Q: The target is a putative pterin-4-alpha-carbinolamine dehydratase from Geodermatophilaceae: MGAAEVAAALAGLPAWQGDEHGISRSRRFPSMLAAAEAVVEIAAEADEMDHHPDVDLRYRTMHVGLTTHDVGGVTELDLRLAREIDRVLGEDQGPRALDRTDEQRTRARRPPAQPGSGA

The starting design is a 91-residue minibinder: SEEEEAYKELLENVKEDLKTAIIVAEELKEKLKEGGASRFDVNFMSYLVKELKEYVEDVEYMLENGIGEKKIAEDIKKDIKEIMNIAEYLA

How does it sit?

A: Its second helix lays F40, F44 and Y47 across the target's strands, while its third meets target R28, R58, Y59 and R60. All structures and binding changes here are computed predictions, not observations.

Q: Binder helix 3 has D79 salt-bridging target R28 and R60, and E82 bridging R60. How would D to Y at position 79 plus E to W at 82 change engagement?

A: It greatly weakens predicted engagement, and no reliable pose emerges. Trading two acids for bulky rings probably suits these arginines poorly.

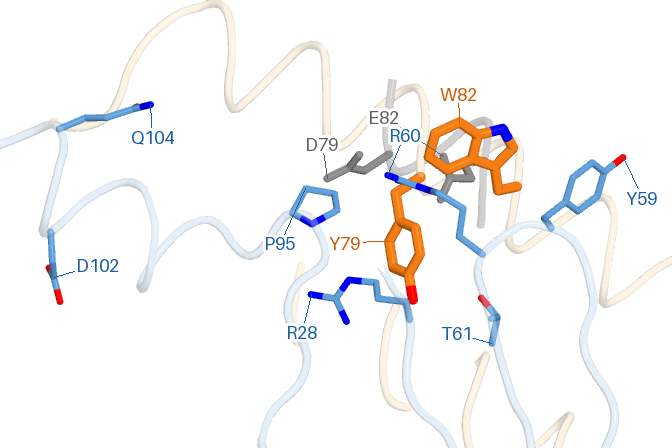
D to Y at 79 and E to W at 82 near target R28 and R60, with old side chains gray, new orange and target residues blue. Dashes in these pictures mark polar contacts in a single prediction; the text counts only contacts that most of the models share.

Q: In helix 2, F44 rests against target D56, R58, T61 and H63. F to N at position 44, again with E to W at 82: gain, loss, or wash?

A: A large predicted loss, with no dependable pose. Asparagine probably cannot replace the ring's packing, though the tryptophan may share the blame.

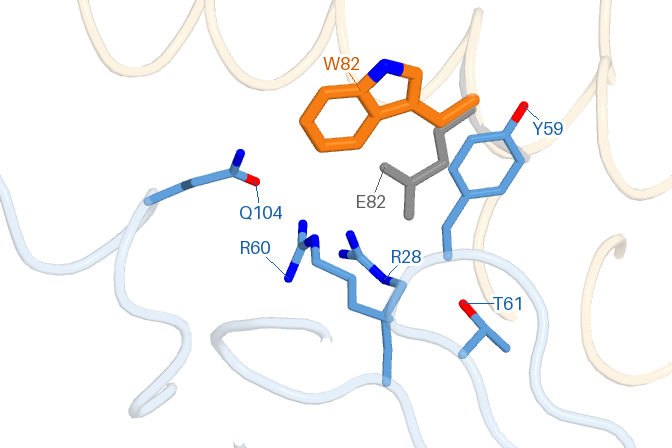
E to W at 82, overlaid on the earlier pose, near target Y59 and R60.

Q: In helix 2, K50 lacks steady contact and E54 grazes target R96. With K to E at position 50 and E to R at 54, would the binder hold more firmly?

A: No, about as firmly in the model. R54 lies against target R96, where packing may offset repulsion.

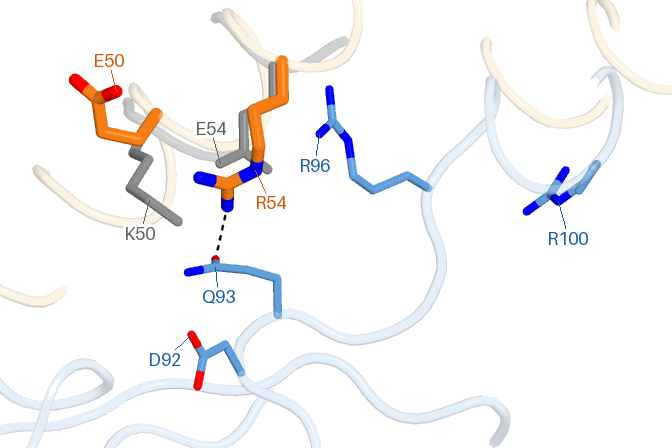
K to E at 50 and E to R at 54, with target R96 and R100.

Q: N43, in helix 2, hydrogen-bonds to target S24. What's N to S at position 43 likely to do to binding?

A: Likely enhance it, by prediction. The pose shifts, and serine bonds to both target S24 and H63, suggesting that its compact hydroxyl fits the strands better. This design becomes the incumbent, the base for further changes.

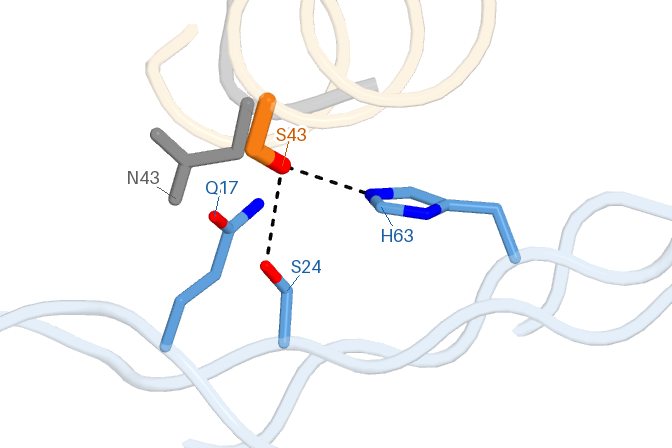
N to S at 43 beside target S24 and H63.

Q: In helix 3, I76 has no steady partner, while E82 touches target Y59 and R60. True or false: I to M at position 76 plus E to D at 82 costs binding.

A: False; predicted binding is retained. D82 keeps target Y59 but loses the R60 bridge, while M76 reaches target L98, perhaps compensating. Ties leave the incumbent in place.

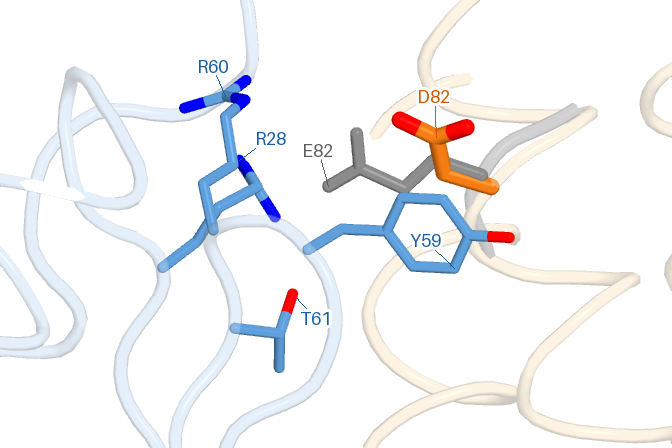
E to D at 82 near target Y59 and R60.

Q: How would E to T at position 69, a loop site without steady contact, change engagement?

A: It leaves modelled engagement about unchanged, presumably because threonine finds no partner either.

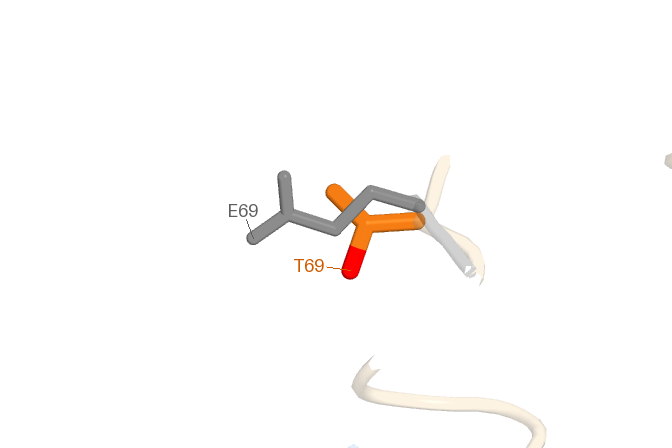
E to T at 69, with the old binder overlaid on the new pose and no target residue nearby.

Q: Binder loop residue G68 brushes target P111; K71 in helix 3 touches nothing consistently. G to Y at position 68 with K to E at 71: gain, loss, or wash?

A: A predicted wash. Neither replacement makes lasting contact, which probably explains it.

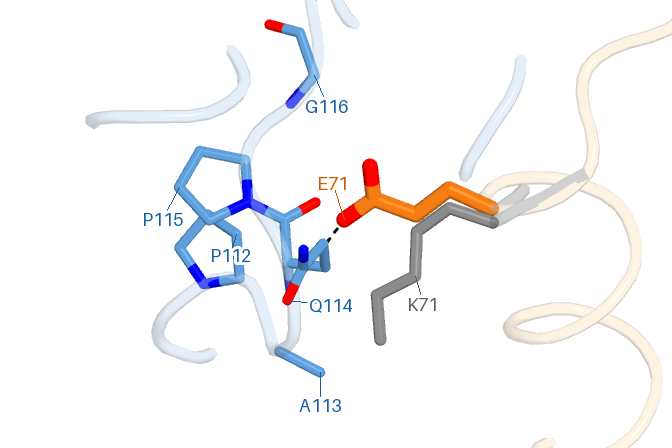
K to E at 71 near target P112 to G116, with the old binder overlaid on the new pose.

Q: Binder S43 bonds to target S24 and H63. Would S to P at position 43 give a firmer hold?

A: No, the predicted hold is less firm. Proline meets target Q17 but makes neither bond, and binder R39 loses its bridge to target D19. The missing hydroxyl and helix strain are plausible causes.

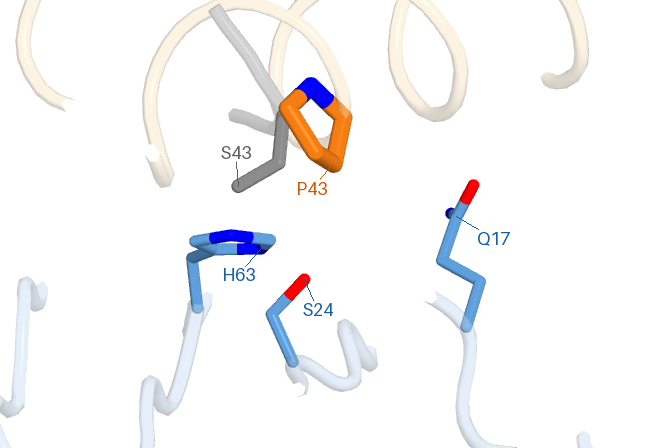
S to P at 43 among target Q17, S24 and H63.

Q: Y61, in helix 2, has no stable contact. What's Y to E at position 61 likely to do?

A: Likely nothing to computed binding. Glutamate only skims target L98, so the site seems peripheral.

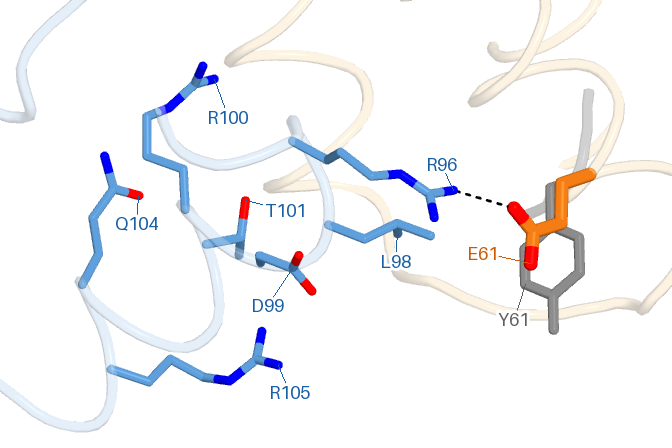
Y to E at 61 near target L98 and R105.

Q: Binder F44 covers the strands, and E51 in helix 2 bridges target R28. True or false: F to K at position 44 plus E to D at 51 costs binding.

A: True, much predicted binding is lost, and the pose is uncertain. Lysine replaces a ring with positive charge near target R58, a likely problem, though the shorter acid could contribute.

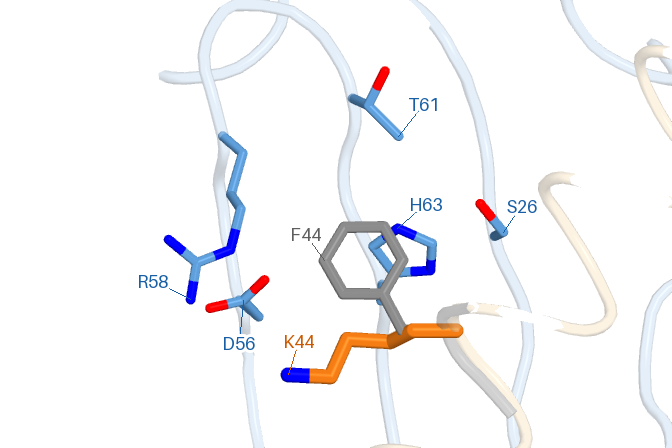
F to K at 44 near target D56, R58 and H63.

Q: Besides E51, helix 2 has D58, which bridges target R100. How would E to R at position 51 and D to A at 58 change engagement?

A: They weaken predicted engagement. R51 presses against the like-charged target R28, and A58 touches target L98. Losing both salt bridges probably compounds the repulsion.

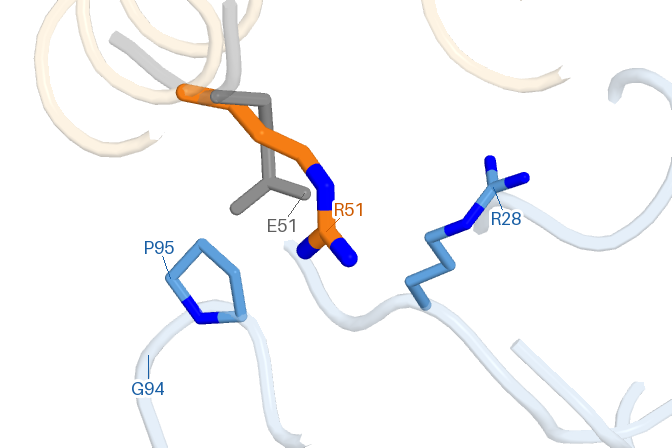
E to R at 51 beside target R28.

Q: Neither binder Y61 nor D75, in helix 3, has a regular partner. Y to V at position 61 with D to P at 75: gain, loss, or wash?

A: A wash in the model. V61 stays free and P75 just grazes target A97; this fringe apparently tolerates even proline.

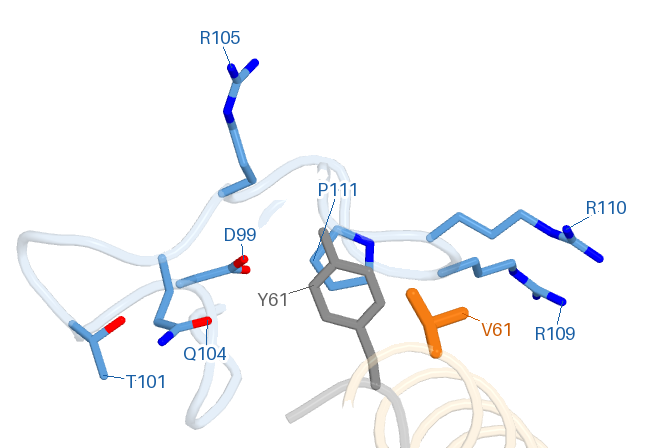
Y to V at 61 near target Q104 and R105.

Q: In helix 3, D79 bridges target R28 and R60, and I86 leans on target R58 and Y59. Would D to I at position 79 and I to Q at 86 tighten the hold?

A: No, it is predicted to loosen. I79 hardly reaches target R60, and Q86 hydrogen-bonds to target R28 and T61. Those bonds seemingly cannot repay the lost bridges and packing.

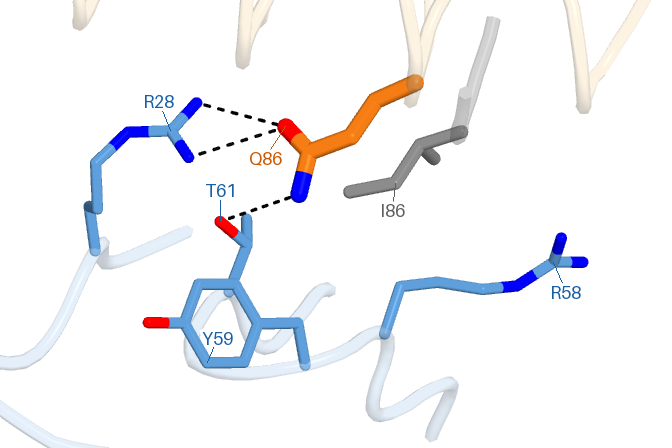
I to Q at 86 near target R28 and T61.

Q: What's F to A at position 44, against the strands, likely to do alongside E to D at 69, in the free loop?

A: Likely diminish binding sharply, the model says. D69 stays unengaged, A44 keeps only target H63, and binder F40 loses contacts too. The ring at 44 probably seats this whole stretch.

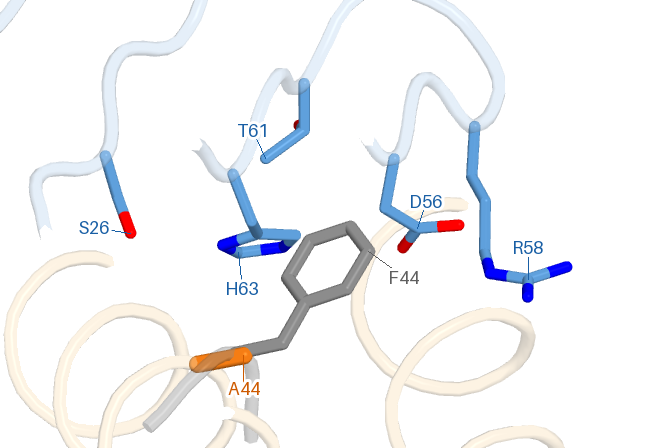
F to A at 44 near target D56, T61 and H63.

Q: In helix 2, E54 skims target G94 to R96, and Y55 hydrogen-bonds to target R28. True or false: E to Q at position 54 plus Y to L at 55 costs binding.

A: False; computed binding is retained. Q54 rests on target R96 and L55 brushes target A97. The tyrosine's bond appears dispensable.

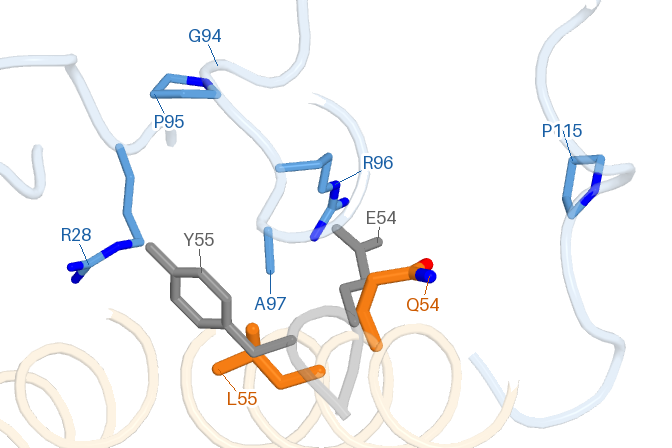
E to Q at 54 and Y to L at 55 near target R28 and R96.

Q: Binder D58 bridges target R100, while L90, in helix 3, lightly touches target D56. How would D to N at position 58 and L to E at 90 change engagement?

A: They weaken modelled engagement. N58 merely grazes target P95; E90 bridges target R58 but approaches the acidic D56. The lost bridge, the repulsion or both may be responsible.

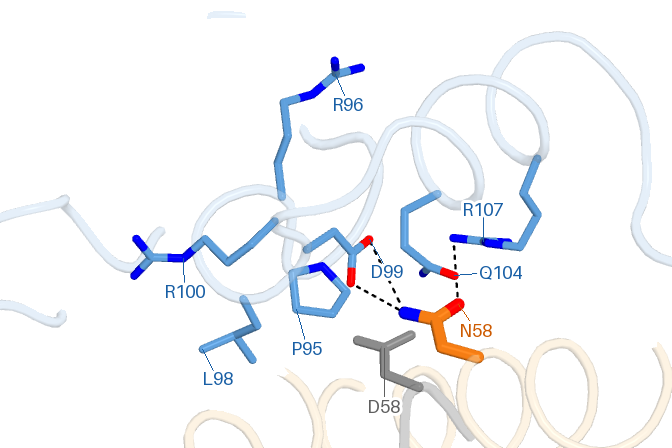
D to N at 58 near target P95 and R100.

Q: K to R at position 71, a helix 3 site off the interface: gain, loss, or wash?

A: A predicted wash, probably because arginine keeps the charge and likewise finds no steady partner.

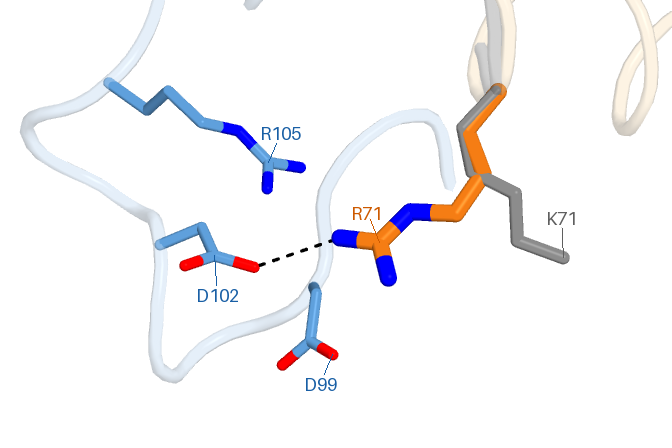
K to R at 71 near target D99 and D102, with the old binder overlaid on the new pose.

Q: E4 in helix 1 lacks steady contact, and Y89 in helix 3 now only brushes target R58. With E to D at position 4 and Y to M at 89, would the binder hold more firmly?

A: Yes, more firmly by prediction, making this the incumbent. D4 remains unengaged, and M89 lightly touches target R58 and Y59 in a shifted pose. These contacts don't explain the gain, and neither change can be credited alone.

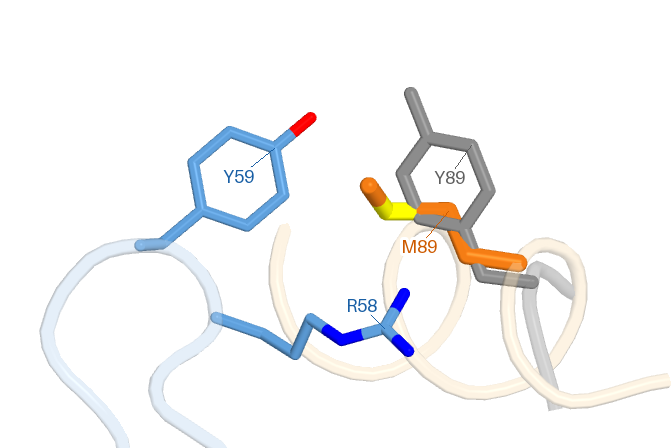
Y to M at 89 beside target R58 and Y59.

Q: Which design is best overall?

A: The one carrying D4, S43 and M89, predicted to be far better than the start, with a confidently modelled interface: SEEDEAYKELLENVKEDLKTAIIVAEELKEKLKEGGASRFDVSFMSYLVKELKEYVEDVEYMLENGIGEKKIAEDIKKDIKEIMNIAEMLA

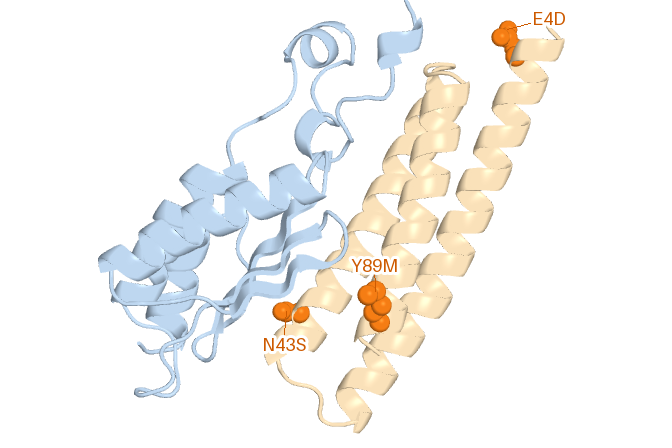
The final complex, target pale blue and binder pale orange, with changed side chains as orange spheres.

Q: What does this target want from a binder?

A: The predictions favor aromatic rings on the strands around target D56 and H63: binder F44 and probably F40, which is never varied. Beside them, they favor a small hydroxyl at 43, bonding to target S24 and H63. Acids at binder 51, 58 and 79 appear to suit the target's arginines, although the bridge from 58 is not among the final contacts. Binder E82 and nonpolar I86 cover target Y59.

Avoid proline at 43. Paired changes also argue against small, polar or charged replacements at 44, tryptophan at 82, removing those acids, and adding like charges beside target R28 or D56.